Engineer: The target is diadenosine tetraphosphate (Ap4A) hydrolase: MSRCIFCDIKDNPDNIVVQNELAFAIYDKHPVSKGHILVIPKRHFDSFFEATEEEIVRLYQLINECKKIIDEQFKPSGYNVGVNVGYDAGQTVFHLHIHLIPRYKGDTTHPIGSGIRHIKD

The starting nanobody, numbered sequentially along its chain, is: QVQLQESGGGLVQPGGSLRLSCAASGFTLSDYLSYWVRQAPEKGLEWVSTILAESGIAYYKDSVKGRFTVSRDNAKNTLYLQMNSLKPEDAAQYYCAKFSVDEDDGGTVTISRGQGTQVTVSS

Co-folded model of the target and the binder:
């Protein structure tokens, strides 16, 4: 019996923003930016590469619904969408969760801004 | 002080209807993402619906689509859940809630929820 935090949230959805048949969305408790959402499959598995095609479709659909929600609430100017797969890529909870991170004008100190190319810098 | 007060629960026969109300005070309801959850005896919380702040677009759990409708009256600062064609599995304590995101605290999320109102469905 694992103590998976996301499995527990699925069964006690106090902070679920929206869900569908195969996936649910919550606000990240340690957000990178305001409105940072995690989109999470209901089934427990670790890797993005273990998702079924139906799960990928449902995850993508939920990401789009979350984007509409965040667009209305916070009006970001961009998004980073990504996953950490494996310990060496920074995965610390071994239940797949897709980050939807809203970005805002001036939210970085870099002259050009930072994105996925800077995850090692 | 932020408060949410649910009302309108009661006893209804299968197939009947109830309208739940969620009166908000201390904040403007249309500024926040709001939602309904429910809890049946001996079970965990279950998400029912979410309503967007400005547009009022609503999302529903599949098992209640077509039977439940969320609406908001901004003048009364009140959220509603119209429940039609009620089934025994809809019996639960119903709560309304909202998400608050603190811009000064790096986006920390706080949830405010009321005390709930009981819906009982029996023949």
């Amino acid at each position: 019996m694992s103590r998976c935090i996301f499995c527990d949230i699925k069964d006690n959805p106090d902070n679920i923003v929206v869900q569908n048949e195969l996936a649910f969305a919550i606000y990240d408790k340690h957000p990178v930016s305001k409105g940072h959402i995690l989109v999470i499959p209901k089934r427990h598995f670790d890797s993005f590469f273990e998702a079924t095609e139906e799960e990928i479709v449902r995850l993508y659909q939920l990401i789009n619904e979350c984007k509409k929600i965040i667009d209305e609430q916070f009006k970001p100017s961009g998004y980073n969408v990504g996953v950490n797969v494996g310990y060496d890529a920074g995965q610390t909870v071994f239940h797949l969760h897709i980050h939807l991170i809203p970005r805002y004008k001036g939210d970085t100190t870099h002259p050009i801004g930072s994105g996925i190319r800077h995850i090692k810098d | 002080q932020v408060q949410l007060q649910e009302s309108g629960g009661g006893l209804v026969q299968p197939g009947g209807s109830l309208r739940l109300s969620c009166a908000a005070s201390g904040f403007t309801l249309s500024d926040y993402l709001s939602y309904w959850v429910r809890q049946a005896p001996e079970k965990g919380l279950e998400w029912v619906s979410t309503i967007l702040a400005e547009s009022g677009i609503a999302y529903y759990k599949d098992s209640v689509k077509g039977r439940f409708t969320v609406s908001r009256d901004n003048a009364k600062n009140t959220l509603y859940l119209q429940m039609n064609s009620l089934k025994p599995e809809d019996a639960a304590q119903y709560y309304c809630a909202k998400f608050s995101v603190d811009e000064d605290d790096g986006g920390t999320v706080t949830i405010s929820r009321g005390q709930g109102t009981q819906v009982t469905v029996s023949s």

Analyst: The structures and binding effects here are all computed, so they are plausible estimates rather than measurements.

Engineer: Should the binder edits S55G and V109A go into affinity maturation?

Analyst: No, together they are predicted to undermine binding, so the starting design remains the parent. S55 hydrogen-bonds to target E72 through both backbone and side chain, and V109 rests against target Y27. The edits remove a hydroxyl and trim a hydrophobic contact. Either could matter, but the design has no reliable pose to inspect.

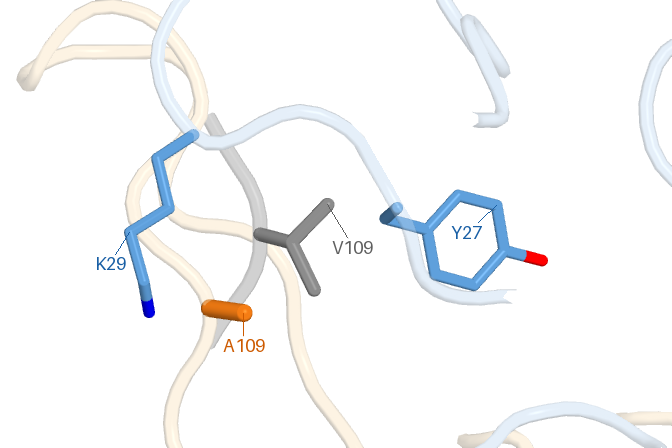
V109A beside target Y27 and K29, with the old side chain gray, the new one orange and target residues blue. Each close-up shows one of several predicted models, with close polar atoms joined by dashes; the text goes by what most predictions agree on, which may be fewer bonds.

Engineer: Are I57T and E103D likely to hurt the interaction?

Analyst: Yes, they are expected to hurt it. Binder I57 has no consistent target contact, while E103 forms a salt bridge with target K34. The shorter aspartate may reach that lysine less well, though the new pose is uncertain and I57T could contribute.

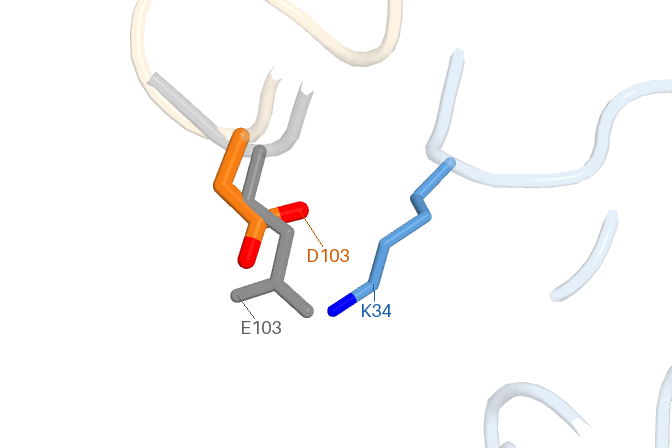
E103D beside target K34.

Engineer: Does A53P weaken or strengthen binding?

Analyst: It greatly strengthens predicted binding, and this design becomes the parent. The alanine's backbone hydrogen-bonds to target E72, whereas proline only grazes E72 and Q73. Those contacts don't explain the gain. Proline restricts the backbone, so it may hold CDR2 in a shape that suits the target.

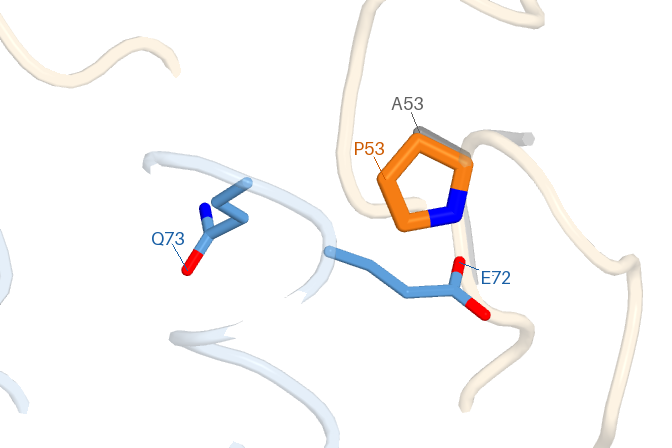
A53P beside target E72 and Q73.

Engineer: What would you expect from L33G with P53M?

Analyst: Expect much weaker binding, with no dependable pose. In the parent, L33 lies against target Y27 and I69. Glycine removes that hydrophobic side chain, while methionine gives up proline's rigidity. Their effects can't be separated here.

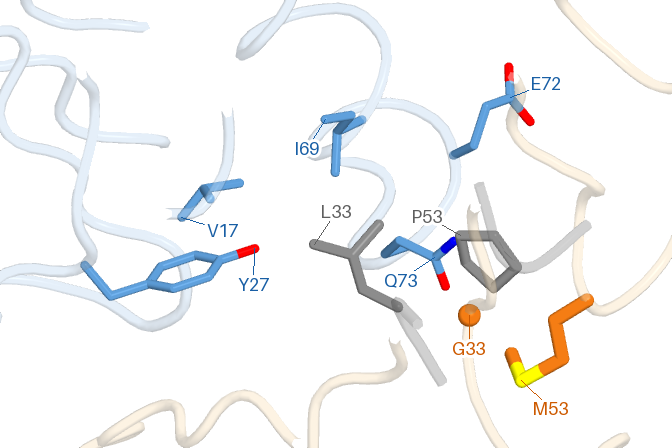
L33G and P53M near target Y27, I69, E72 and Q73.

Engineer: Does the design with L52V and V109A enhance binding?

Analyst: No, it sharply reduces modelled binding. The parent's L52 sits against target I69 and E72, and its V109 against target Y27. Both replacements are smaller and may leave gaps, although the binder can't be placed with confidence.

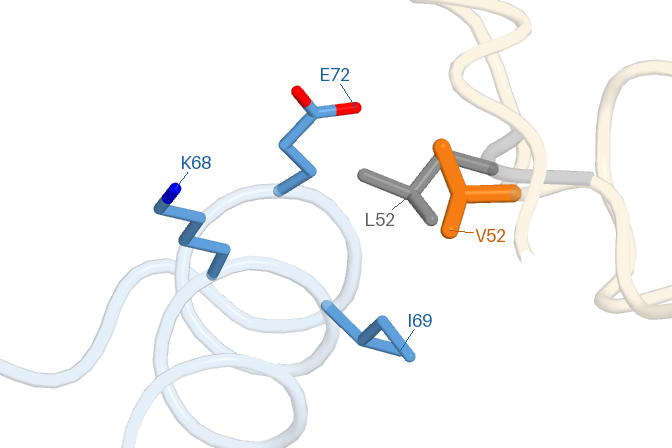
L52V beside target K68, I69 and E72.

Engineer: Relative to the parent, would T50W with E54A raise or lower binding?

Analyst: Lower it greatly, by the prediction, and the pose is unresolved. Binder T50 hydrogen-bonds to the backbone of target V17, where tryptophan may be too bulky. Binder E54 contacts target E72 and forms a salt bridge with target K75, a pairing alanine cannot make.

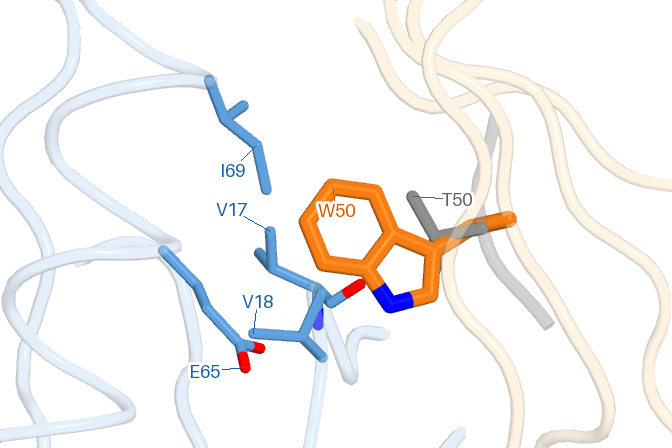
T50W laid onto the parent's pose, near target V17, V18, E65 and I69.

Engineer: Should Y59R and G107F be carried forward?

Analyst: No, they are predicted to undermine binding severely. Binder Y59 covers target V18, E65 and I69, while G107 just brushes target P31 and K34. No clear pose emerges. Arginine may replace the ring's packing poorly, and phenylalanine may crowd or reshape CDR3.

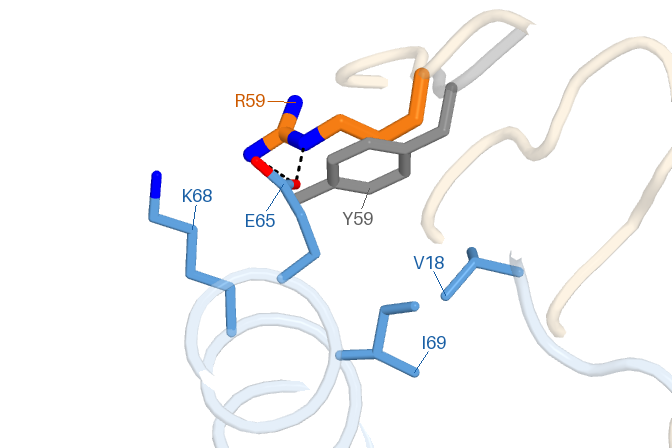
Y59R beside target V18, E65, K68 and I69.

Engineer: Is Y59E alone likely to hurt the interaction?

Analyst: Yes, the computed interaction is far weaker, with no trustworthy pose. This isolates position 59. Glutamate removes the ring from target V18 and I69 and would bring negative charge near target E65. With both charged replacements in poor designs, I infer that this patch prefers aromatic packing.

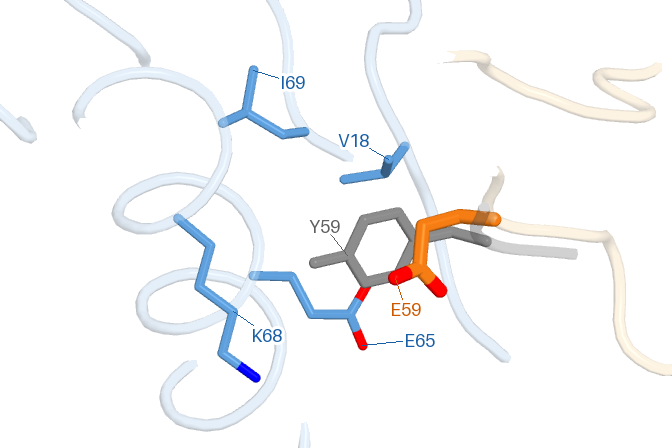
Y59E beside target V18, E65, K68 and I69.

Engineer: Does L52D weaken or strengthen binding?

Analyst: It weakens predicted binding drastically. The leucine meets target I69 and E72. Aspartate's placement is uncertain, but a short, charged side chain probably suits neither the hydrophobic isoleucine nor the acidic glutamate.

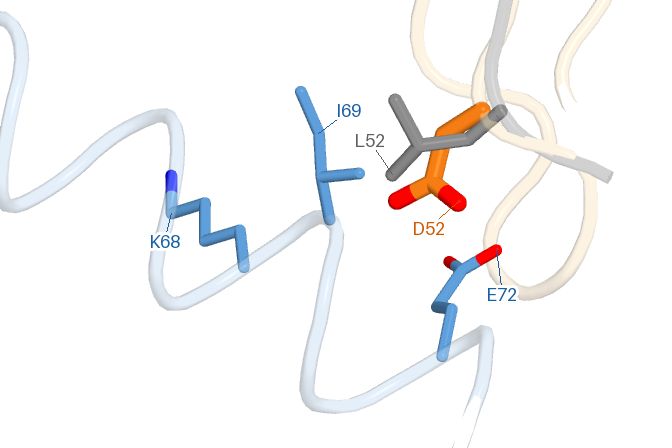
L52D laid onto the parent's pose, near target K68, I69 and E72.

Engineer: What would you expect from E54K with I111S?

Analyst: Expect weaker binding. Binder K54 keeps the backbone hydrogen bond and packing with target E72, but the salt bridge to target K75 becomes a meeting of like charges. Binder position 111 trades packing against target N15 for a hydrogen bond to the D14 backbone. Binder Y35 and V37 also gain contact with target D14 and P13, respectively. The charge reversal is a plausible cause, though it isn't isolated.

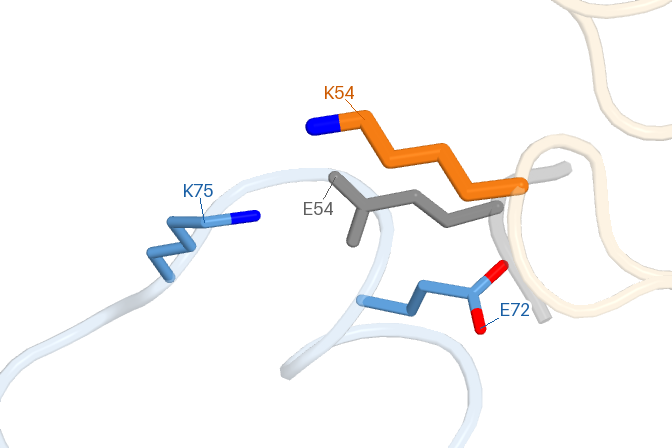
E54K beside target E72 and K75.

Engineer: Do L33V and S55R enhance binding?

Analyst: No, modelled binding falls steeply, and the binder finds no convincing position. Valine may fall short of target Y27 and I69, which leucine reaches. Arginine could in principle pair with target E72, but may be too large to replace serine's close hydrogen bonding there.

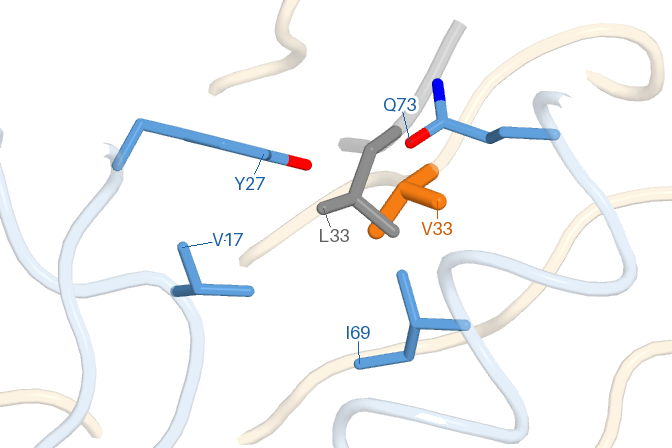
L33V beside target V17, Y27, I69 and Q73.

Engineer: Against the parent, would L52N with V109Y raise or lower binding?

Analyst: They are expected to lower it greatly. Asparagine puts a polar group where leucine meets target I69, and tyrosine adds considerable bulk where valine meets target Y27. Without a reliable pose, either explanation is tentative.

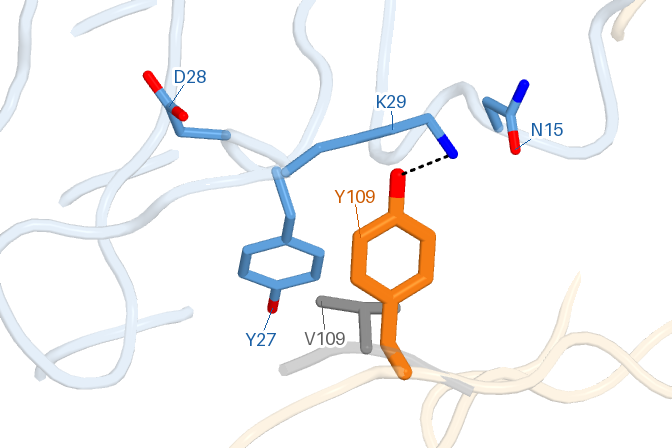
V109Y beside target N15, Y27, D28 and K29.

Engineer: Should S55N and I111Y go into affinity maturation?

Analyst: No, predicted binding is far worse and the arrangement is unclear. Asparagine may disturb the hydrogen bonds from binder S55 to target E72, and tyrosine may not fit where binder I111 touches target N15.

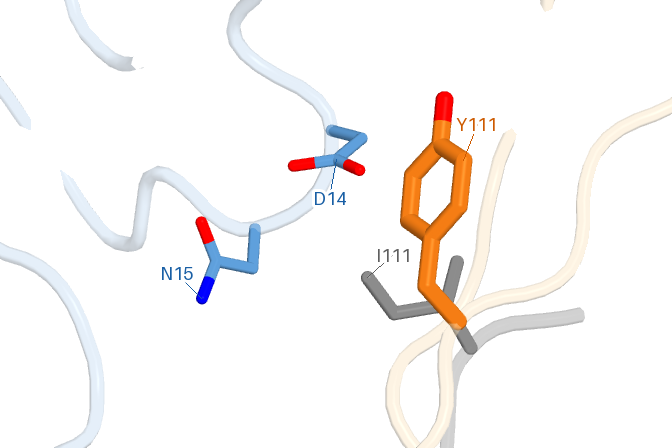
I111Y beside target D14 and N15.

Engineer: Are V101M and V109M likely to hurt the interaction?

Analyst: No, they are predicted to help, and this design becomes the parent, keeping A53P. Binder position 101 shifts from target Y27 and F74 to K34 and F74. Position 109 keeps target Y27 and adds F74. Long, flexible methionines may fit around these aromatic rings better than valines, though the credit belongs to the pair.

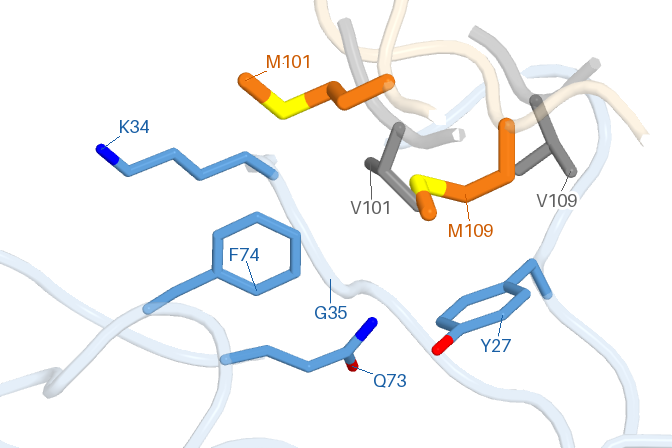
V101M and V109M near target Y27, K34 and F74.

Engineer: Does Y35R with I111S weaken or strengthen binding?

Analyst: It strengthens computed binding, so both edits join the parent. Binder Y35 only skims target D14, whereas arginine hydrogen-bonds to the backbones of D14 and I16. Binder S111 replaces isoleucine's packing against target D14 and N15 with a hydrogen bond to the D14 backbone. Binder L45 also gains contact with target D14, and P53 with target E72.

This target loop seems to welcome hydrogen-bond donors. Still, I111S also appears in the poorer design with E54K, so its own contribution is unknown.

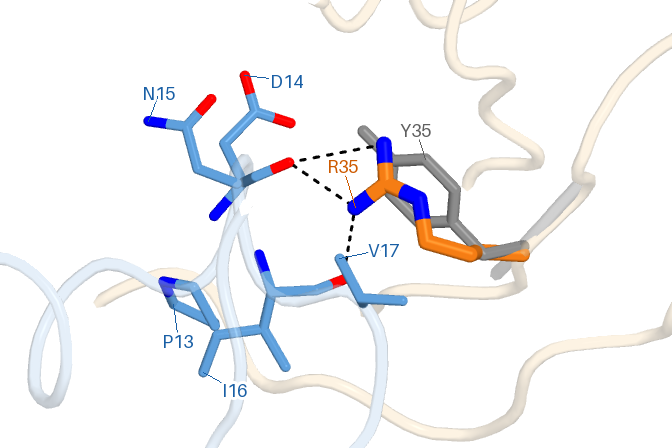
Y35R beside target P13, D14, N15, I16 and V17.

Engineer: What would you expect from L52F?

Analyst: Expect weaker binding, so the parent stays. Phenylalanine touches the same target residues as leucine: K68, I69 and E72. However, binder P53 loses its packing against target E72, and binder Y59 loses target I69. The larger ring probably nudges its neighbours away from the helix.

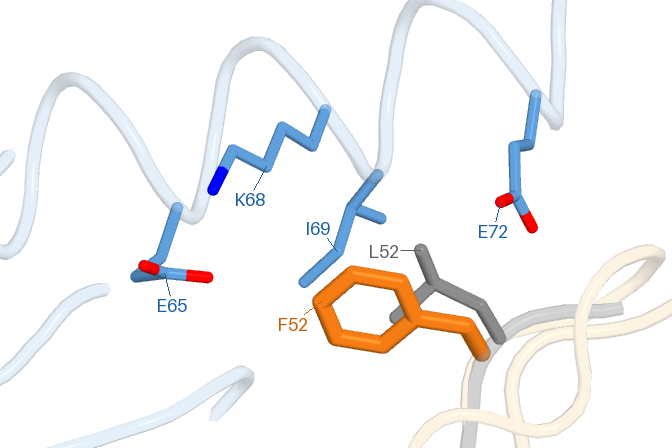
L52F beside target E65, K68, I69 and E72.

Engineer: Which design is best overall?

Analyst: The one carrying Y35R, A53P, V101M, V109M and I111S. It has a confidently modelled interface and is predicted to bind far better than the start: QVQLQESGGGLVQPGGSLRLSCAASGFTLSDYLSRWVRQAPEKGLEWVSTILPESGIAYYKDSVKGRFTVSRDNAKNTLYLQMNSLKPEDAAQYYCAKFSMDEDDGGTMTSSRGQGTQVTVSS

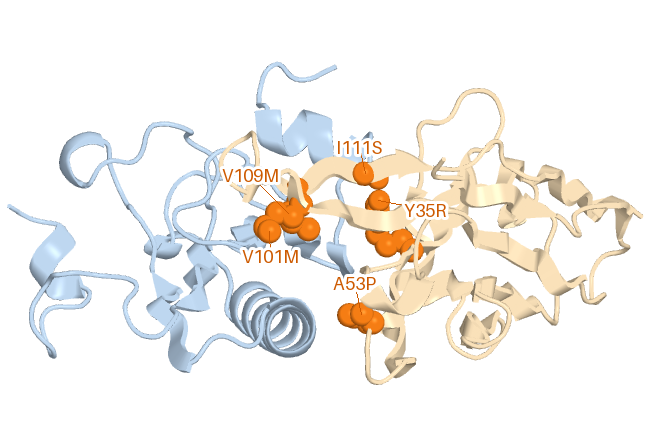
The final complex, with the target pale blue, the binder pale orange and side chains that differ from the start as orange spheres.

Engineer: What does this target want from a binder?

Analyst: Along the target helix bearing I69 and E72, the predictions favor closely fitted hydrophobic side chains: binder L52 and Y59, and probably L33. Proline is favored at binder position 53, perhaps because it shapes the loop where E54 and S55 hydrogen-bond to target E72 and E54 pairs with target K75.

Along target D14 to V17, they favor side chains that hydrogen-bond to the backbone, supplied by binder R35, T50 and S111. Binder L45, W47 and F99 pack around that stretch, and R113 forms a salt bridge with target D14, though no edit probes those four. Around target Y27, K34 and F74, the favored pair is flexible and hydrophobic: binder M101 and M109.

The clearest things to avoid in the binder are an acidic residue at 52 or 59 and phenylalanine at 52. Paired edits argue less directly against shrinking 33 or 109, replacing S55, losing the negative charge at 54, and putting large aromatics at 50, 107, 109 or 111.